Engineer: The target is a 2EXR domain-containing protein from the Colletotrichum destructivum species complex: MATTFHLFPLLPWELRIRIWKLISTPRTVMAWAHDYGRPHPPVPSVVQTCRESRHHSGYERLFIEDRPPFYYIWANLTIDTIHIFEHRLPLQFAGKHRIRYLCLELVHQVDPDNEPFRDGWVDVYSNALIDYVAVRSMVVVSFNDNILQDL

The starting design is a 69-residue minibinder: MTKIEITAEIHDDDESNSRLIEFINQDGDLVSSLEITDDGDGDDELVELAKELVQQMLIYVKLIEVLGK

The two are predicted to dock like this:
């Protein structure tokens, strides 16, 4: 993880900032991953390289848990997709209004034959989405345990 | 278990105060779109978005059930 680009420090400041932002690649990060036993997203290399790269990278600490050891993740809300389980969608947290790419994972089975549940579901989600004012793309994901998979 | 995934892509047009929402299934097909013009009530807009997401998820579940039989 050491760099060998000897000419980088000689670049004008503005070009160095552009390079740090350009080497950031979009990723999907699960909010509060530790609470769900999921792998913690790795700290981005641009955050670890030096203070200058970390400060100008666009990454910030988000989804800080409210109990020790106060787990958090690094995310860049301008490029990253934020993966959230549906019961966390209504929560208030820092950065919510700046999420551009949202992945919502449902924890219930999607059942085409359950009409009354469908209406309640729509009402819950429309109310929860009010604060997600910057979203440009939203993916809704469900993992159905249907008959086709049991064969 | 089967992964079911629907994407909504949101395109704002500031000049006409309208919003185009395109719905794409996991095969990459554009399966629906909503054009929402600004007539004042953001709650109605969110309700229509949520309805269409649910509808497209249900349609996709039904489709794979039919094809699997």
């Amino acid at each position: 993880m050491a760099t060998t680009f000897h000419l980088f420090p000689l670049l004008p400041w503005e070009l160095r900032i552009r390079i740090w932002k350009l080497i950031s690649t979009p990723r999907t990060v699960m909010a509060w991953a530790h609470d769900y036993g999921r792998p913690h997203p790795p700290v981005p290399s641009v955050v670890q390289t030096c203070r200058e790269s970390r400060h100008h990278s666009g990454y910030e600490r988000l989804f800080i848990e409210d109990r020790p050891p106060f787990y958090y993740i690094w995310a860049n809300l301008t490029i990253d997709t934020i993966h959230i389980f549906e019961h966390r969608l209504p929560l208030q947290f820092a950065g919510k209004h700046r999420i551009r790419y949202l992945c919502l994972e449902l924890v219930h089975q999607v059942d085409p034959d359950n009409e009354p549940f469908r209406d309640g579901w729509v009402d819950v989600y429309s109310n929860a989405l009010i604060d997600y004012v910057a979203v440009r793309s939203m993916v809704v994901v469900s993992f159905n345990d249907n008959i086709l998979q049991d064969l | 278990m089967t992964k079911i995934e629907i994407t909504a892509e949101i395109h704002d047009d500031d000049e006409s105060n309208s919003r185009l929402i395109e719905f794409i299934n996991q095969d990459g097909d554009l399966v629906s779109s909503l054009e929402i013009t600004d007539d004042g009530d953001g709650d109605d807009e969110l309700v229509e978005l949520a309805k269409e997401l649910v509808q497209q998820m249900l349609i996709y579940v039904k489709l794979i059930e039919v094809l699997g039989k």

How does it sit?

Analyst: The structures and outcomes here are all model predictions, untested by experiment. The binder's first strand pairs with the target's Arg136 to Asn144 stretch through backbone hydrogen bonds from Thr2, Ile4, Ile6, Ala8 and Ile10. Its helix, from Leu46 to Val61, covers a largely hydrophobic target surface including Val110, Trp121, Val122, Leu129 and Val140. This design is the incumbent, the parent of each mutant until something beats it.

Engineer: Should I expect Ile4Val/Val61Phe to change binding?

Analyst: Yes, for the worse, the model predicts. Val4 keeps the backbone bond to target Ser142. Phe61 still touches target Val110 but trades Pro112 for Leu106 and Ser142. Binder Met1, Leu46 and Val54 lose some packing, which may outweigh Lys62's new salt bridge to target Asp113.

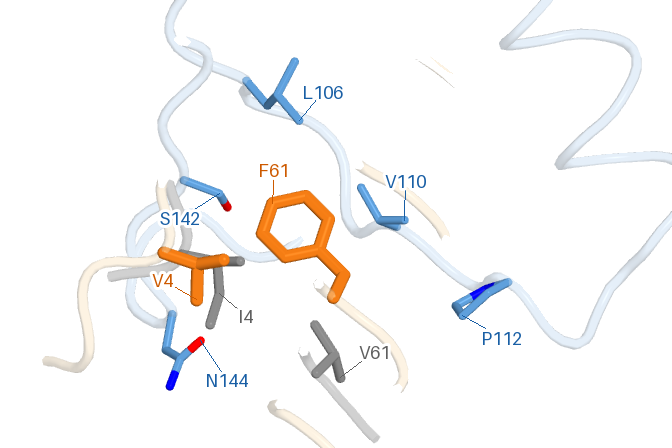
Ile4Val/Val61Phe near target Val110 and Ser142, with old side chains gray, new ones orange and target residues blue. The close-ups each come from a single predicted structure, whose polar contacts are dashed; the discussion ignores those that don't recur across predictions.

Engineer: Does Asp44Gln/Val47Pro bind more tightly than the incumbent?

Analyst: No, far less tightly by prediction. Asp44 had no steady contact, and Val47 only grazed target Val122 and Ser126. The mutant cannot be placed reliably, which those sparse contacts don't explain.

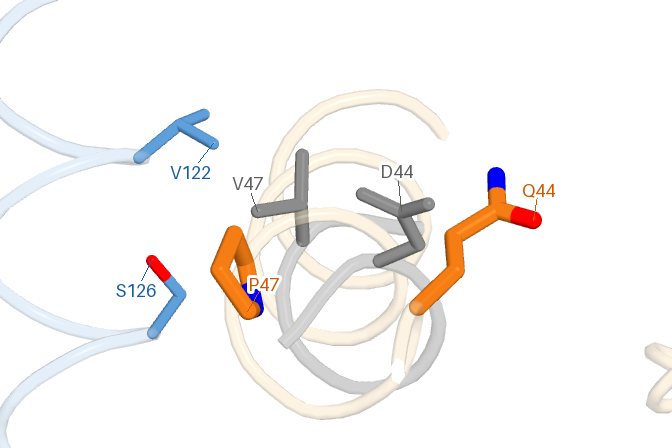
Asp44Gln/Val47Pro laid onto the earlier pose, near target Val122 and Ser126.

Engineer: How does Met1Asn/Thr2Tyr compare in affinity?

Analyst: It is predicted to fall far short, with no clear binding mode. Met1 lay against target Phe143, and Thr2 paired with target Asn144. Polar asparagine or bulky tyrosine may unsettle this end of the strand.

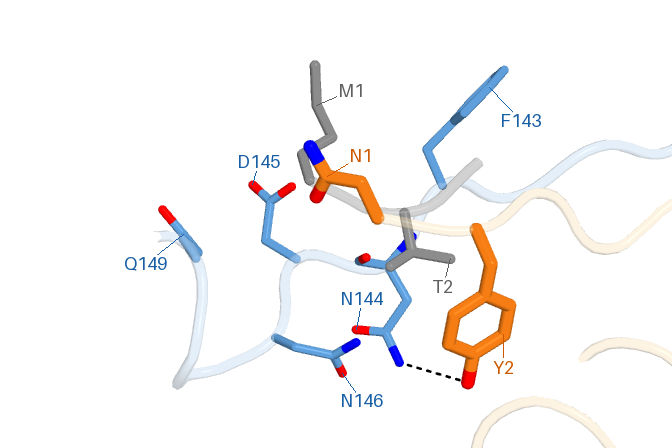
Met1Asn/Thr2Tyr beside target Phe143 and Asn144.

Engineer: Does Thr2Ile/Val54Ile improve binding?

Analyst: No, predicted binding declines sharply, and the pose becomes uncertain. Thr2 bonded to target Asn144, while Val54 nestled against target Arg118, Trp121 and Val122. Either site might object to a larger side chain.

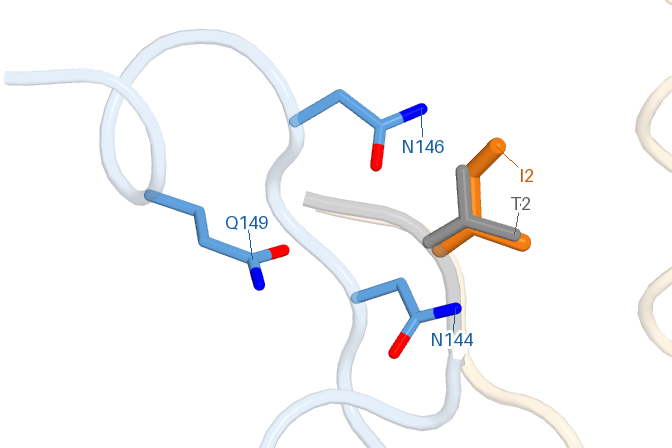
Thr2Ile near target Asn144 and Asn146.

Engineer: How does Val54Ile/Leu58Lys change affinity?

Analyst: It probably lowers it greatly; the model finds no dependable pose. Besides enlarging Val54, it puts a charge where Leu58 touched target Val110, Pro112 and Arg118, plausibly poor company for lysine.

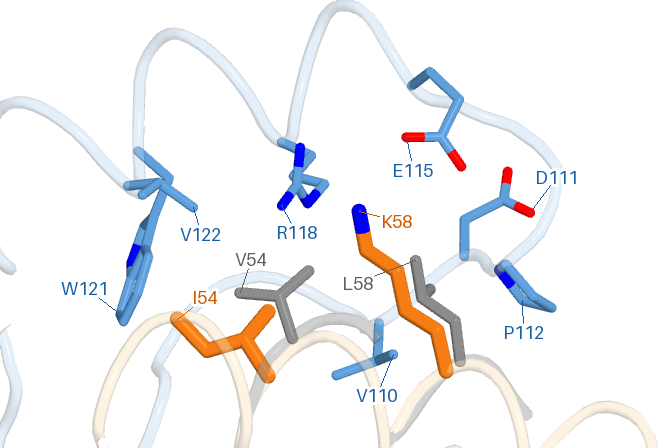
Val54Ile/Leu58Lys among target Val110, Pro112, Arg118 and Trp121.

Engineer: Would Lys3Leu/Val54Met leave binding intact?

Analyst: No, it is predicted to be far worse, with placement unresolved. Lys3 lay across target Val141 and Phe143. Larger residues at binder position 54 keep accompanying losses, suggesting limited room by target Trp121, though none is tested alone.

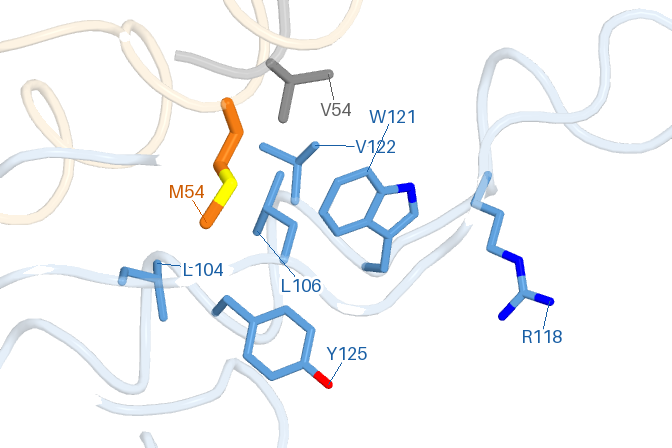
Val54Met near target Trp121, Val122 and Tyr125.

Engineer: Does Ala50Phe/Glu65Lys bind more tightly?

Analyst: Yes, the model says more tightly, and it becomes the incumbent. Ala50 reached only target Val122 and Ser126; Phe50 adds Leu104, Trp121, Tyr125, Leu129, Met138 and Val140, apparently filling a hydrophobic pocket between the target's helix and sheet. Glu65 had no steady partner, whereas Lys65 forms a salt bridge with target Asp111 and touches Ile147. Both mutations may contribute.

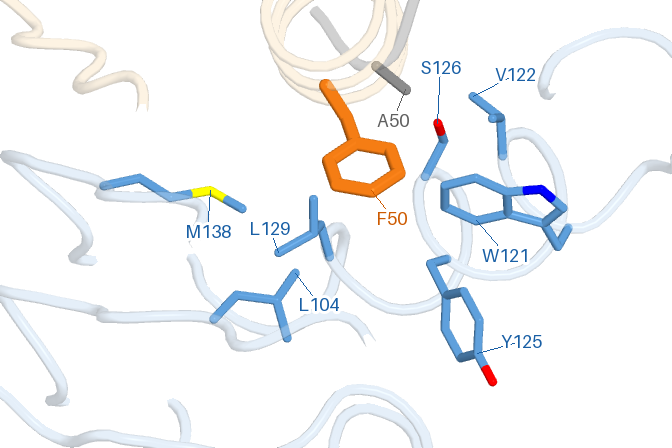
Ala50Phe among target Leu104, Trp121, Tyr125 and Met138.

Engineer: How does Met57Ile/Val61Phe compare with this incumbent?

Analyst: Its predicted affinity falls far short. Met57 spanned target Val110, Val140, Val141 and Ser142, but shorter, branched isoleucine keeps only Val140. Phe61 swaps target Pro112 for Asn144, while binder Thr2, Ile64 and Lys65 lose target Ile147, perhaps through crowding.

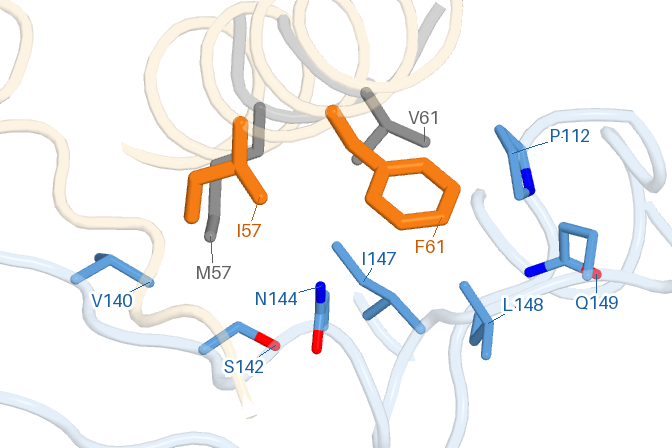
Met57Ile/Val61Phe near target Val140, Asn144 and Ile147.

Engineer: Is binding improved with Glu5Leu/Lys51Tyr?

Analyst: No, computed binding declines steeply. Lys51 touched target Phe117 and formed a salt bridge with Asp123; tyrosine merely brushes Val122. Glu5 rested on target Val139 and Val141, but now Leu5's backbone bonds to target Val140 and Lys3's to Ser142, suggesting the strand slips by one residue.

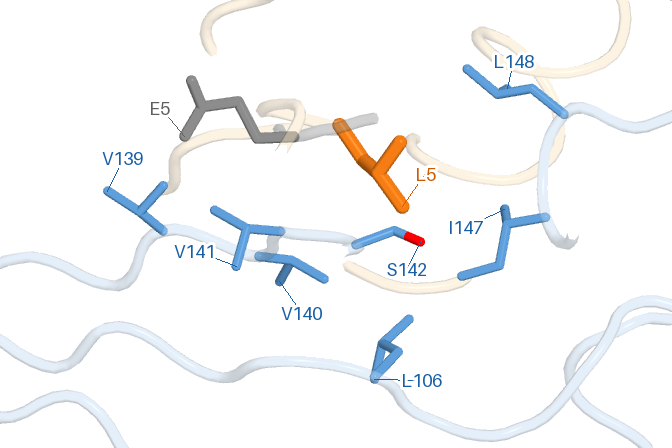
Glu5Leu beside target Val140, Val141 and Ser142.

Engineer: What does Ile4Leu/Lys65His do to affinity?

Analyst: It is expected to lower it greatly, and no convincing complex emerges. Both original residues touched target Ile147. Histidine, shorter and mostly neutral, probably cannot replace lysine's salt bridge to target Asp111.

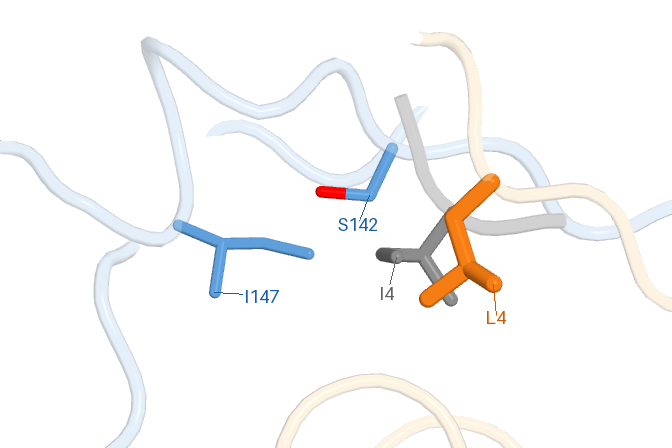
Ile4Leu near target Ser142 and Ile147.

Engineer: Should I expect Ile6Leu/Phe50Ala to change binding?

Analyst: Yes, much for the worse in the model. Leu6 retains the backbone bond to target Val140, but Ala50 reaches only target Ser126 and Leu129. The emptied pocket is a likely cause, though leucine may share the blame.

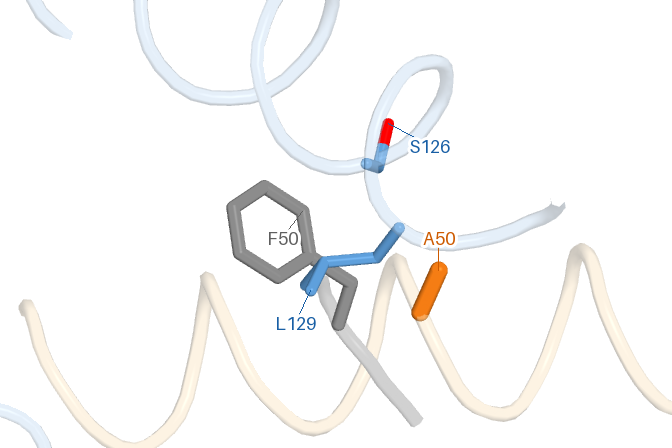
Phe50Ala near target Ser126 and Leu129, with the old binder laid onto the new pose.

Engineer: Is Glu5Arg/Lys51Ser tighter than the incumbent?

Analyst: No, it is predicted to be far weaker, without a reliable pose. Serine cannot keep Lys51's salt bridge to target Asp123, and arginine reverses the charge beside target Val139 and Val141. Either could matter.

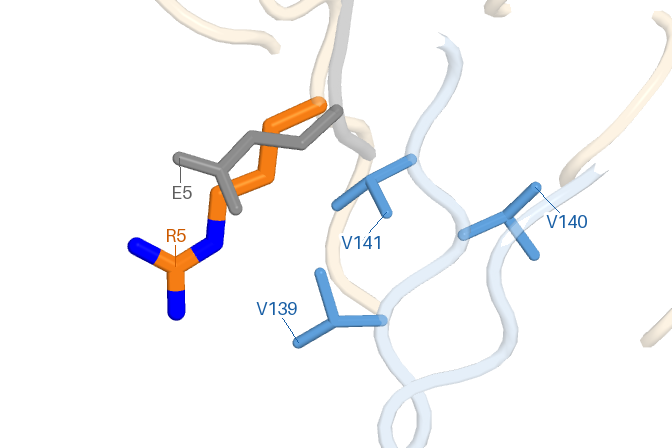
Glu5Arg beside target Val139 and Val141.

Engineer: How does Lys3Arg/Leu53Arg measure up?

Analyst: It falls far short in modelled affinity, and the binder shifts. Arg3 keeps target Phe143 but loses Val141. Leu53 covered target Met138 and Val140, whereas Arg53 finds no steady contact, probably because burying a charge there is costly.

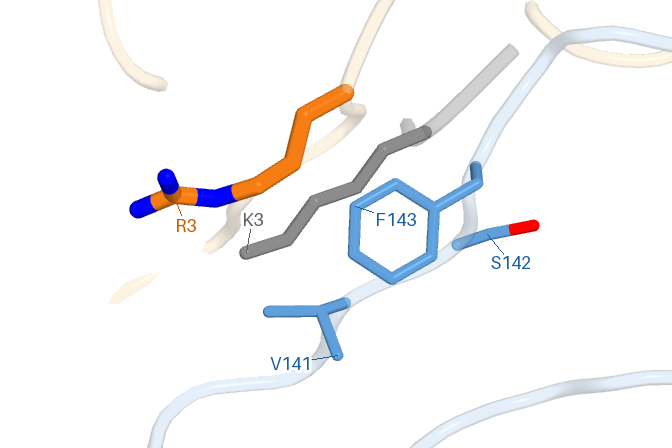
Lys3Arg near target Val141 and Phe143.

Engineer: Does Phe50Ala/Leu53Gln improve on the incumbent?

Analyst: No, predicted binding drops sharply, leaving the placement doubtful. Removing the ring and making position 53 polar presumably strips hydrophobic cover from target Met138 and Val140.

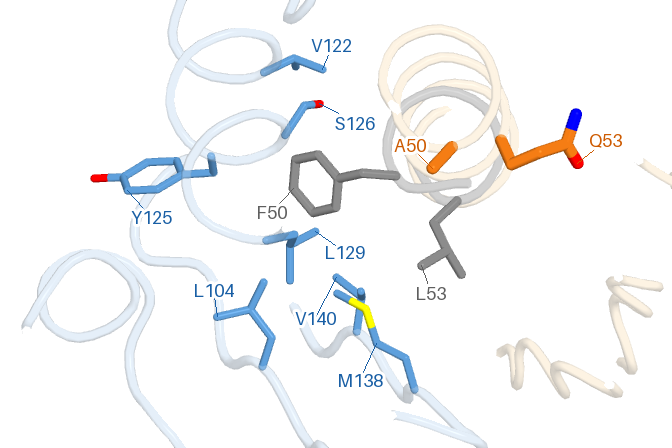
Phe50Ala/Leu53Gln laid onto the earlier pose, near target Tyr125, Met138 and Val140.

Engineer: How does Glu5Met/Leu53Gln affect affinity?

Analyst: It probably lowers it greatly; the model settles on no pose. Even with Phe50 present, glutamine may suit Leu53's nonpolar site poorly, though replacing Glu5 over target Val139 and Val141 could also hurt.

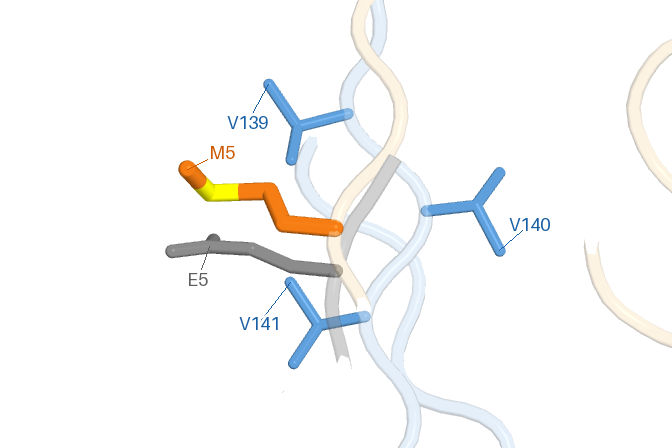
Glu5Met beside target Val139 and Val141.

Engineer: Would Ile10Ala/Phe50Pro leave binding intact?

Analyst: No, the prediction is far worse, with no trustworthy arrangement. Alanine trims a side chain that touched target Val135 and Arg136, while proline removes the pocket-filling ring and may distort the binder's helix.

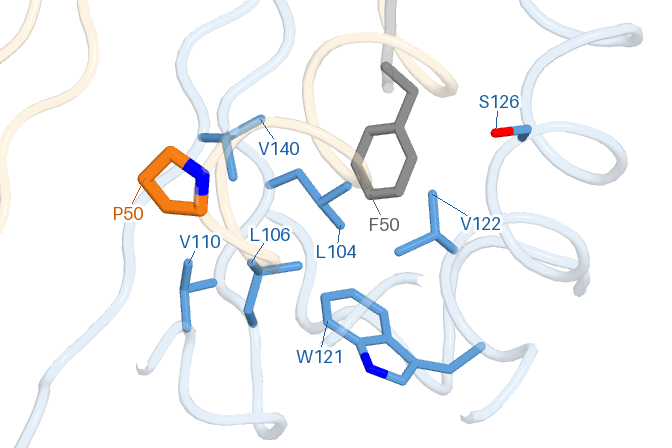
Phe50Pro laid onto the earlier pose, near target Trp121, Val122 and Ser126.

Engineer: Does Glu9Gln/Leu49Ser bind more tightly?

Analyst: No, far less tightly by prediction, and its position is unclear. Glu9 only skimmed target Arg136 and Ser137, and Leu49 target Met138, so contacts explain little. Leu49 might support the binder's own fold.

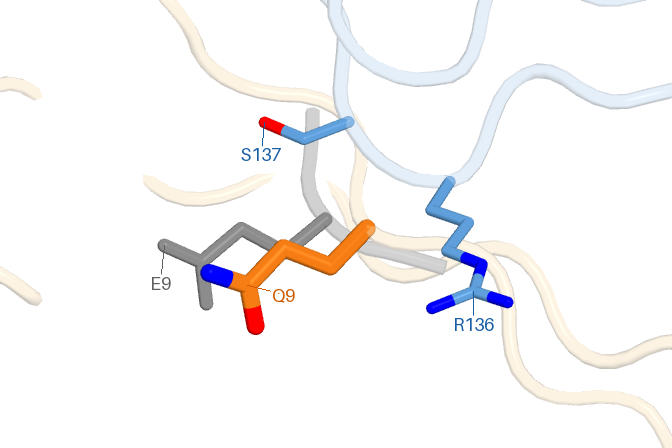
Glu9Gln near target Arg136 and Ser137.

Engineer: How does Leu46Met/Val47Pro compare in affinity?

Analyst: It is predicted to outperform the incumbent, and replaces it. Met46 keeps target Leu129 and trades Ile130 for Val135, while Pro47 keeps target Ser126 and picks up Ile130. Together they seem to broaden the hydrophobic coverage. Proline may be tolerated this early in a helix; its earlier loss came with a different partner and parent, so context apparently matters.

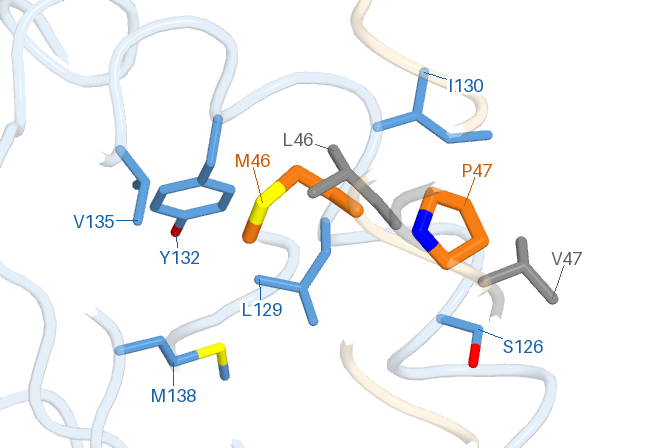
Leu46Met/Val47Pro among target Ser126, Leu129, Ile130 and Val135.

Engineer: Which design is best overall?

Analyst: The one carrying Leu46Met/Val47Pro/Ala50Phe/Glu65Lys, predicted to be far better than the start, with a confidently modelled interface: MTKIEITAEIHDDDESNSRLIEFINQDGDLVSSLEITDDGDGDDEMPELFKELVQQMLIYVKLIKVLGK

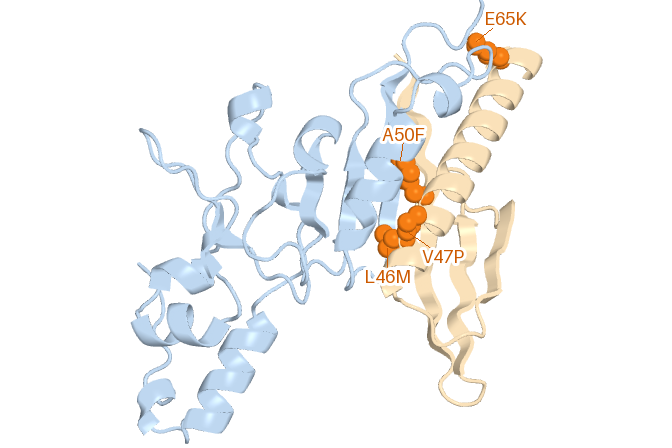
The final complex, with the target pale blue, the binder pale orange and the mutated side chains as orange spheres.

Engineer: What does this target want from a binder?

Analyst: The predictions favor a strand paired in register with target Arg136 to Asn144, through the backbones of binder positions 2, 4, 6, 8 and 10. Beside it they favor a hydrophobic helix face: an aromatic ring at 50 in the pocket by target Trp121 and Tyr125, leucine at 53, compact valines at 54 and 61, flexible methionine at 57, and Met46 with Pro47. At the rim, binder Lys65 complements target Asp111 and Asp113.

They disfavor shrinking Phe50, polar or charged residues at 49, 53 or 58, extra bulk at 54 or 61, and replacing Glu5, Lys51 or Lys65. Since every mutation comes paired, each single-position preference remains an inference.